Variants of a minibinder against a Colletotrichum EthD domain-containing protein

The target is an EthD domain-containing protein from Colletotrichum: MSYRMLIFLHRKEGLSHAEFKDHYENVHVPLTKELTGSLFPMLHSRRYIARSPDDGKPMVLAGAKGEDEADAVVEVAFKDEAAAQAFFAATNSGEAMERLKKDNEQFLNWEKLRILKISEVCETRGDS

The starting binder has 94 residues: MTEAEREFARAVKPHVSRDEFNFFLMFLRIFELSSREIRRIARGVRMVKRDAEDARRKIEEVLREHFAGNGVIEEHAEPDAQDFARMLVEAARR

Co-folded model of the target and the binder:
Amino acid sequence: MSYRMLIFLHRKEGLSHAEFKDHYENVHVPLTKELTGSLFPMLHSRRYIARSPDDGKPMVLAGAKGEDEADAVVEVAFKDEAAAQAFFAATNSGEAMERLKKDNEQFLNWEKLRILKISEVCETRGDS
Amino acid sequence: MTEAEREFARAVKPHVSRDEFNFFLMFLRIFELSSREIRRIARGVRMVKRDAEDARRKIEEVLREHFAGNGVIEEHAEPDAQDFARMLVEAARR
């Protein structure tokens, strides 16, 4: 049974959305992959929330604007719970933890981090 | 928070910064420790000033048992059990 989670990320104060994305794509994700090797999740999908060119705020298509919309929503998937726990173990102790925490400080507002476990994914695709 | 997490918070929050507490709480949650396991850790933290080494060993034991029961191999599990217990004990001794 796969193990999946959604991660809600907010950029460090003072960073543009472009700087946030550049760091995540070119520094943080490669660092995480270097530190974890084969434990890296089978899916690491980064969804960057679109920003209005007029005021830089999130483009909310329906509903009330929240005061504090995430800058990215990331889906992470592992083959099973054991694979996920091995990844968590690899990233939450020792040198790997220290390097990742230091890198987090470069681009994240860690205080606003949320992680939600996904119980299951159900999809319907349109016929083509 | 669950009742067990509140018990952990009562034992740990007086010793740590908000960021440190958030890390410890996240650790308990991402590994999905049971309420019993969390309460055993909280009890260990409360005993640090009486016997820090015994507290460390007991907290490590909870984590080792948890990881083993969840199929995490020792190579990945042992550093986390040792580091988490050490960090908690060091914080509680301050």

All structures and outcomes here are computed rather than measured, and real binding may differ.

Problem: What does tryptophan in place of the binder's Phe23 do?

Solution: Predicted affinity increases. The starting binder has no reliably modelled position on the target, whereas Trp23 rests against the target's Asn92, Met97 and Lys101. The larger ring probably offers more surface to anchor the binder. This variant becomes the template, the design that receives further edits.

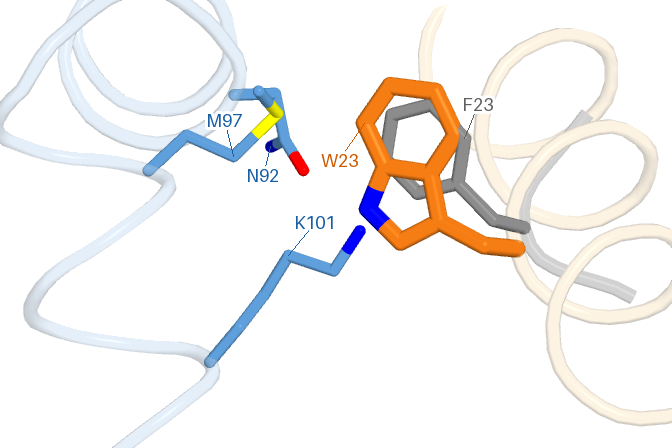
Tryptophan (orange) in place of binder Phe23 (gray), with target Asn92, Met97 and Lys101 (blue). These views use one predicted model apiece and draw its polar contacts as dashes; some don't hold up in repeat predictions, and the text doesn't count them.

Problem: How does the binder fare with phenylalanine in place of Asp80?

Solution: Predicted affinity increases greatly. In helix 5, Asp80 touches target Ala89 and Ser93 and hydrogen bonds to the serine. Phe80 gives up that bond and lies against target Ala89 and Asn92, while binder Val72 and His76 gain contact with target Ala86. A nonpolar ring seems to suit this patch better than a charge, which is costly to bury. The edit joins the template.

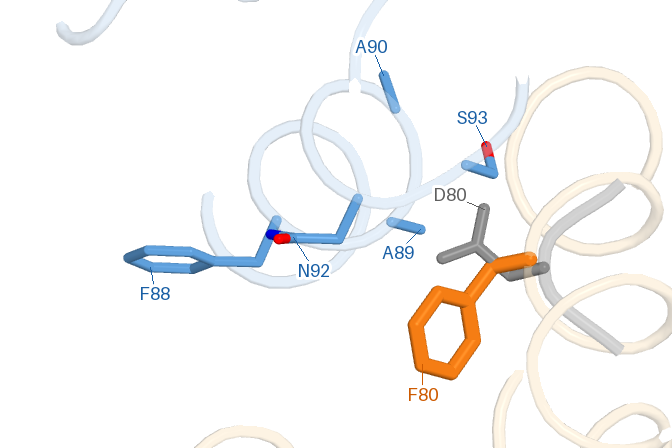
Phenylalanine in place of binder Asp80, with target Phe88, Ala89, Ala90, Asn92 and Ser93.

Problem: What if the binder takes phenylalanine in place of Met26 and asparagine in place of Val72?

Solution: Predicted affinity decreases, so neither edit is kept. Position 26, in helix 2, trades target Trp110 for Phe88 and Ile115, and loop position 72 shifts from target Ala86 to Ala82. Despite gains elsewhere, binder Glu32 loses its bonds to target Tyr3 and Lys117, and binder His66 its bond to target Gln85. This variant alone cannot show which edit is responsible.

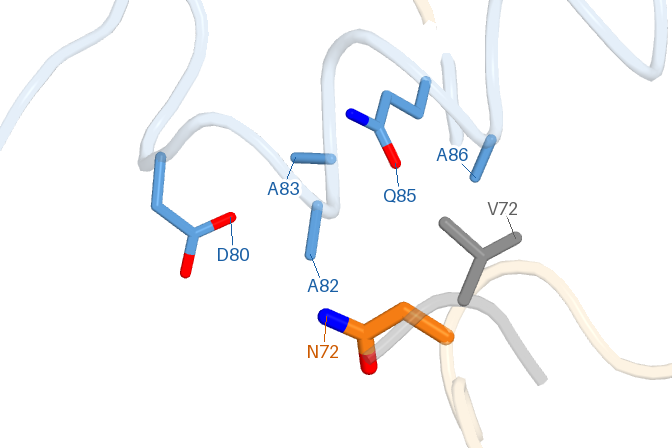
Asparagine in place of binder Val72, with target residues including Ala82, Gln85 and Ala86.

Problem: What follows from alanine in place of the binder's Phe31?

Solution: There is a large decrease in predicted affinity. Phe31, in helix 2, nestles against target Gln85, Phe88 and Ala89. Alanine keeps only the backbone hydrogen bond to Gln85, and its methyl group presumably leaves the ring's space unfilled. The template retains Phe31.

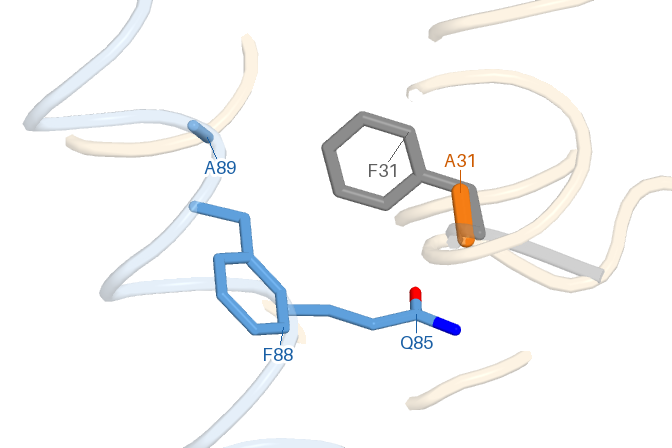
Alanine in place of binder Phe31, with target Gln85, Phe88 and Ala89.

Problem: What is the effect of threonine in place of the binder's Phe67?

Solution: Predicted affinity decreases, and the edit is dropped. Phe67 reaches from helix 4 to target Ala89, while threonine only grazes target Gln85. Hydrogen bonds from binder Glu32 and His66 to the target also disappear, suggesting that the ring helps position other interface residues.

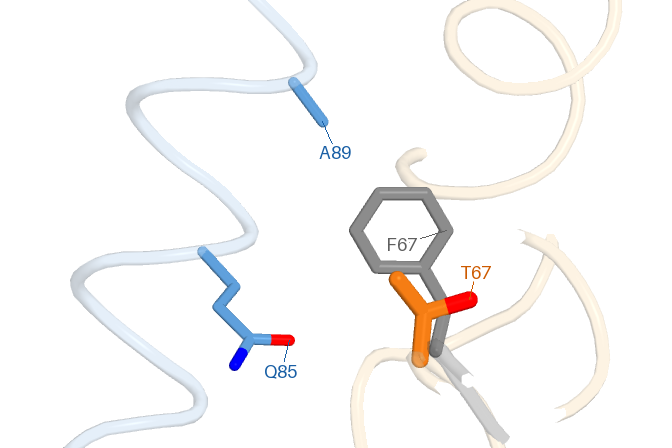
Threonine in place of binder Phe67, with target Gln85 and Ala89.

Problem: How does the binder respond to valine in place of Asn70 together with proline in place of Ile73?

Solution: The pair increases predicted affinity. Asn70, in helix 4, meets only target Gln85, whereas valine also reaches Glu81 and Ala82. In the adjoining loop, Ile73 has no consistent target contact and proline just brushes target Ala86. Broader packing or a stiffer loop could contribute, but the effects cannot be separated. Both edits enter the template.

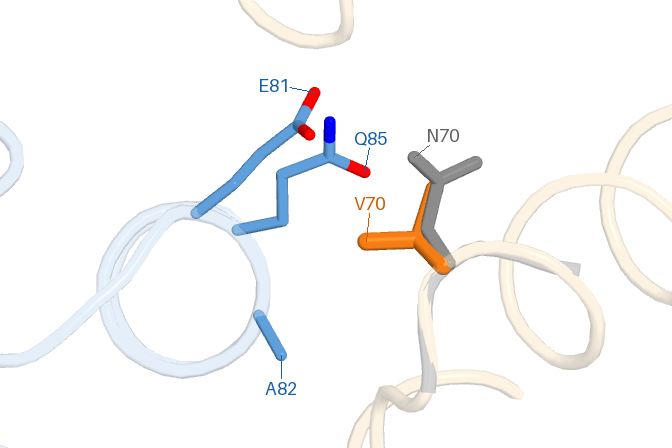
Valine in place of binder Asn70, with target Glu81, Ala82 and Gln85.

Problem: What does phenylalanine in place of the binder's Met26 do on its own?

Solution: Predicted affinity is about the same, and Met26 stays. The ring exchanges target Trp110 for Ile115, which binder Ile30 now touches too, apparently an even trade of hydrophobic contacts. This points to Asn72 as the likelier cause of the earlier pair's decrease, although the template has since changed.

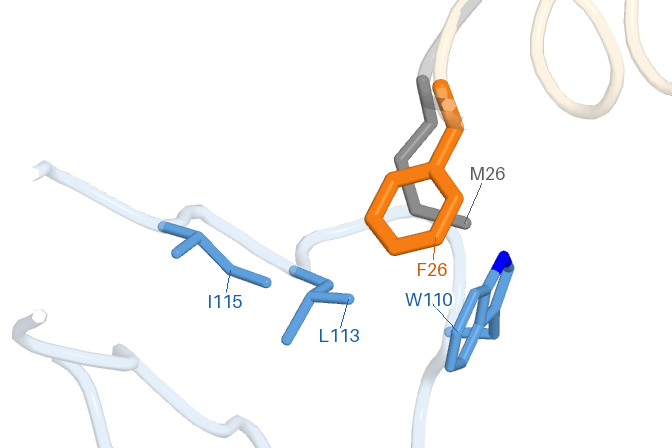
Phenylalanine in place of binder Met26, with target Trp110, Leu113 and Ile115.

Problem: What about valine in place of the binder's His76?

Solution: Predicted affinity hardly moves. In helix 5, histidine leans on target Leu39, while valine sits against target Ala86 and Ala90. One small nonpolar patch seems as useful as the other, and the template stands.

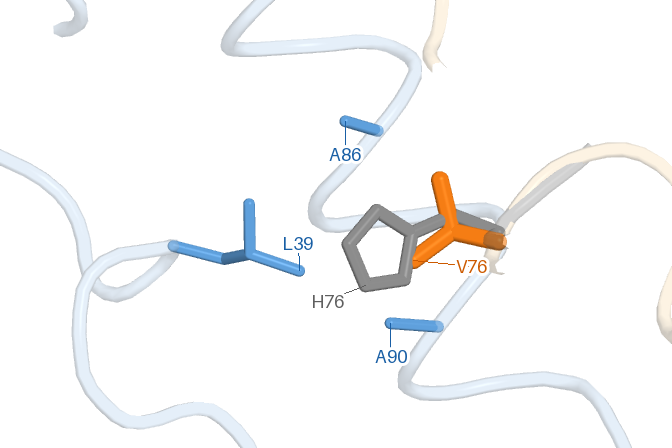
Valine in place of binder His76, with target Leu39, Ala86 and Ala90.

Problem: What if the binder combines phenylalanine in place of Met26 with glutamate in place of Lys58?

Solution: Predicted affinity holds level, and neither edit is adopted. Phe26 keeps target Trp110 this time and adds Ile115. Position 58, in helix 4, makes no lasting target contact with either charge. The extra packing brings no evident benefit in this combination.

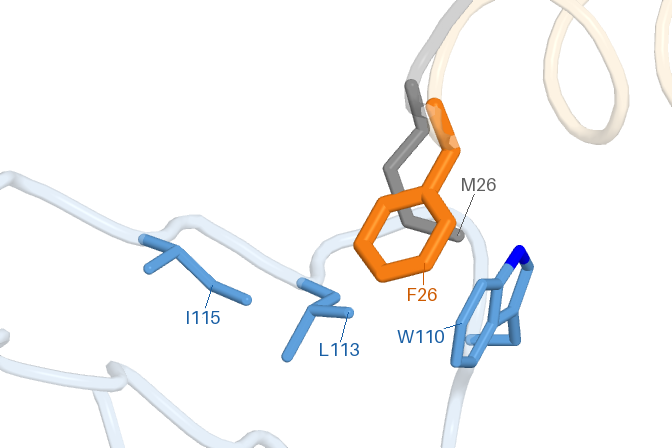
Phenylalanine in place of binder Met26 in the paired variant, with target Trp110, Leu113 and Ile115.

Problem: How does leucine in place of the binder's Phe24 compare?

Solution: Predicted affinity is essentially unchanged. Neither side chain at this helix 2 position steadily engages the target, and both are hydrophobic, which may explain the tolerance. Phe24 remains.

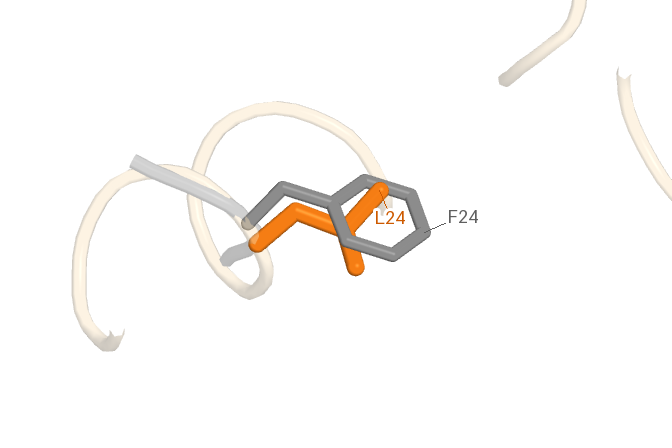
Leucine in place of binder Phe24, with no target residue near enough to draw.

Problem: What comes of phenylalanine in place of the binder's His76?

Solution: The variant roughly matches the template in predicted affinity. Both rings contact target Leu39, so histidine's polar atoms appear unimportant here. The template keeps His76.

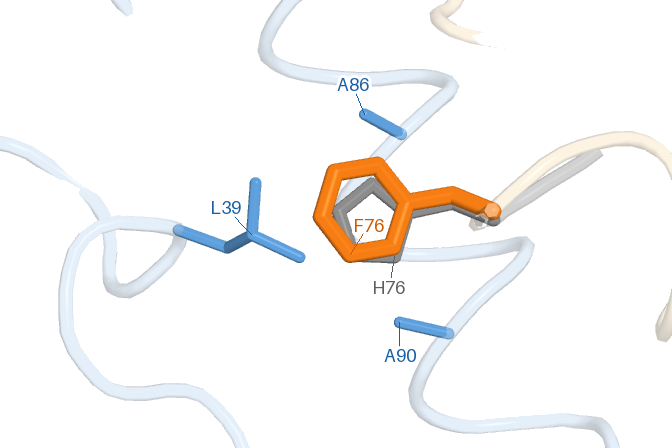
Phenylalanine in place of binder His76, with target Leu39, Ala86 and Ala90.

Problem: What happens with asparagine in place of the binder's Phe67?

Solution: Predicted affinity decreases, so Phe67 stays. In this template the ring only skims target Gln85 and Ala89. Asparagine keeps the faint Gln85 contact, and binder Glu32 stops packing against target Lys117. As with threonine, a smaller polar residue may give the surrounding interface less support.

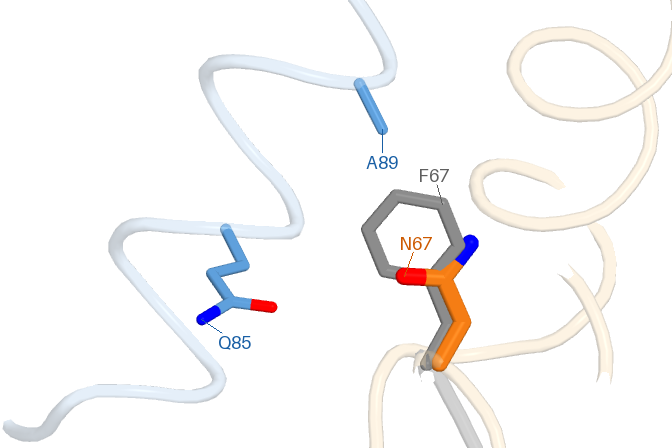
Asparagine in place of binder Phe67, with target Gln85 and Ala89.

Problem: How does the binder fare with tryptophan in place of Phe31?

Solution: Predicted affinity decreases sharply. Tryptophan preserves the backbone hydrogen bond and the packing with target Gln85 and Phe88, but loses Ala89. Its bulkier ring probably fits this site less closely, and the edit is set aside.

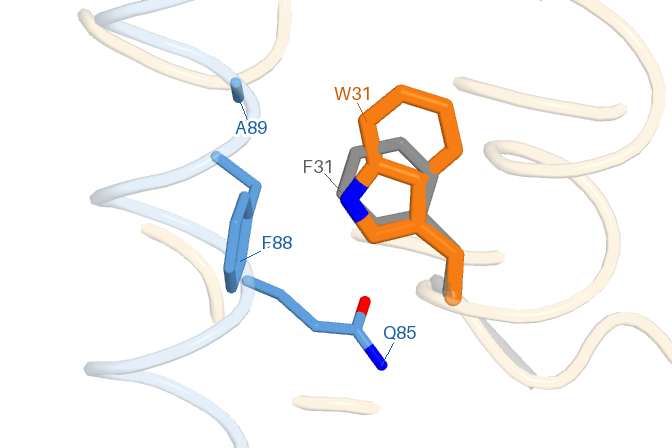
Tryptophan in place of binder Phe31, with target Gln85, Phe88 and Ala89.

Problem: What does arginine in place of the binder's Glu32 do?

Solution: Predicted affinity shows little change. Glu32, in a loop, hydrogen bonds to target Tyr3 and forms a salt bridge with target Lys117, but lies near the like charge of target Glu81. Arginine replaces all this with a salt bridge to Glu81, so gains and losses plausibly cancel. Glu32 is retained.

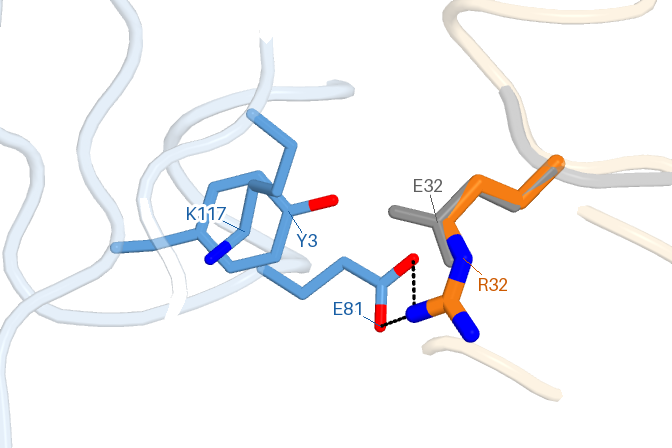
Arginine in place of binder Glu32, with target Tyr3, Glu81 and Lys117.

Problem: What is the effect of proline in place of the binder's Val72?

Solution: The result is a large decrease in predicted affinity. Valine spans target Ala82, Gln85 and Ala86, while proline misses Ala82. That loss alone hardly explains the size of the effect, and proline's restricted backbone may also strain the loop. Val72 stays.

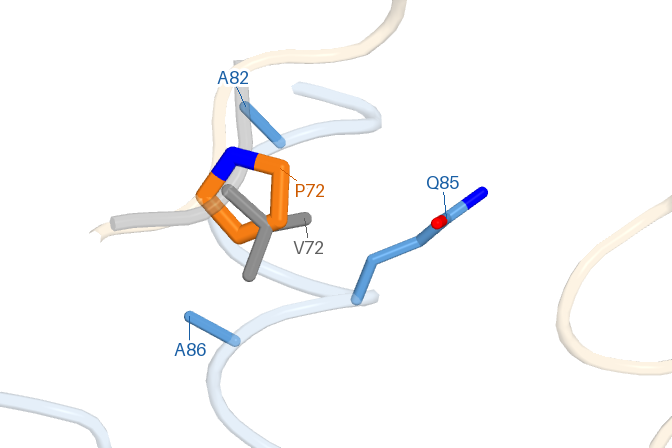
Proline in place of binder Val72, with target Ala82, Gln85 and Ala86.

Problem: What about threonine in place of the binder's Phe31?

Solution: Predicted affinity decreases, leaving the template as it is. Threonine holds the backbone bond to target Gln85 and touches Phe88, but no longer packs against Gln85 or Ala89. Binder Phe67 gains packing with Gln85, perhaps compensating in part.

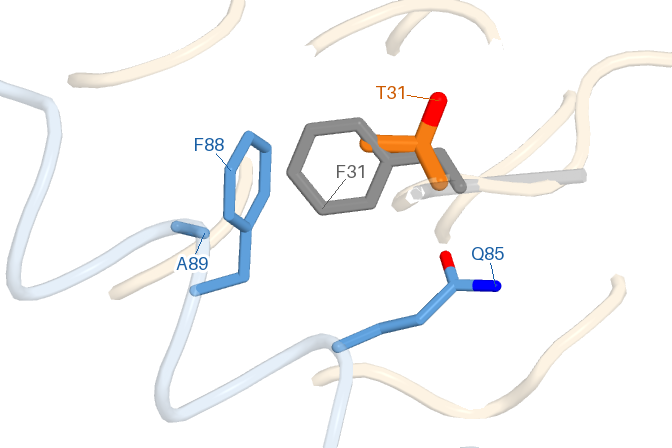
Threonine in place of binder Phe31, with target Gln85, Phe88 and Ala89.

Problem: How does arginine in place of the binder's Phe31 compare?

Solution: Predicted affinity decreases greatly, and the edit is not kept. Arginine touches target Phe88 and hydrogen bonds to its backbone, but abandons Gln85 and Ala89. Binder His66 and Val70 also lose contacts with Gln85, although binder Ile30 gains a backbone bond to it. A long, charged side chain seems ill suited to this largely nonpolar site.

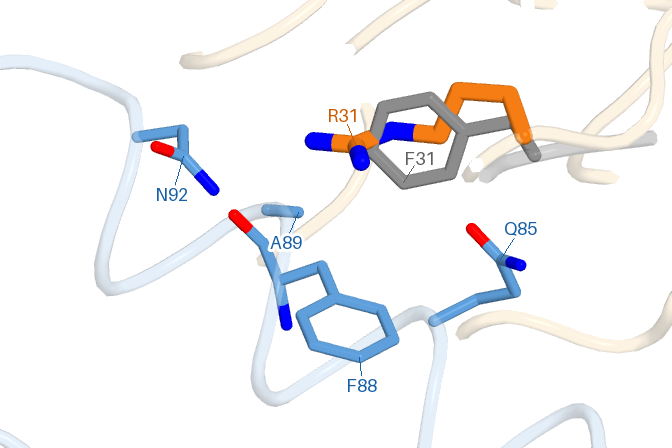
Arginine in place of binder Phe31, with target Gln85, Phe88, Ala89 and Asn92.

Problem: What follows from asparagine in place of the binder's Glu32?

Solution: Predicted affinity stays about level, and Glu32 remains. Asparagine gives up the bonds to target Tyr3 and Lys117 and only grazes target Glu81. Relief of the repulsion from Glu81 may offset the loss, or those bonds may simply contribute little.

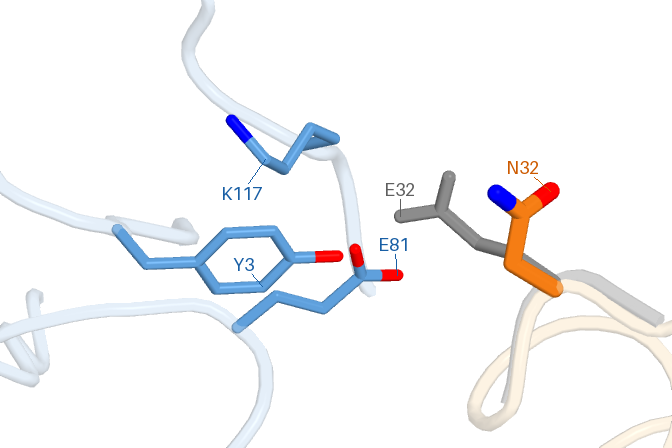
Asparagine in place of binder Glu32, with target Tyr3, Glu81 and Lys117.

The best design overall carries Trp23, Val70, Pro73 and Phe80, with a confidently modelled interface and far higher predicted affinity than the start: MTEAEREFARAVKPHVSRDEFNWFLMFLRIFELSSREIRRIARGVRMVKRDAEDARRKIEEVLREHFAGVGVPEEHAEPFAQDFARMLVEAARR

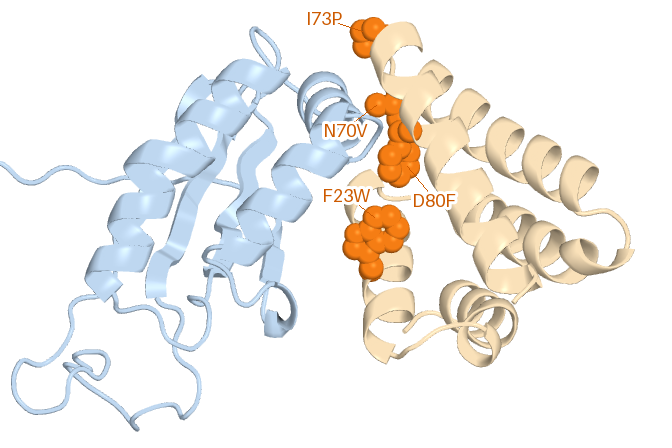
The final complex, with the target pale blue, the binder pale orange and side chains that differ from the start as orange spheres.

The predictions favor close nonpolar packing along the target helix that runs through Glu81 to Asn92. Binder position 31 prefers phenylalanine, the only residue tried there that packs against target Gln85, Phe88 and Ala89 together. They also favor phenylalanine at binder position 80, against target Ala89 and Asn92, and tryptophan at 23, which in the final model rests on target Trp110. Binder Val70 and Val72 cover target Ala82 and Gln85, though Val70's benefit is seen only alongside Pro73.

The edits to avoid, by these predictions, are smaller, bulkier or charged residues at binder position 31, small polar ones in place of Phe67, and proline or probably asparagine at 72. Binder positions 24, 26, 32, 58 and 76 appear to tolerate the alternatives tried, so an added contact or a different salt bridge there need not increase predicted affinity.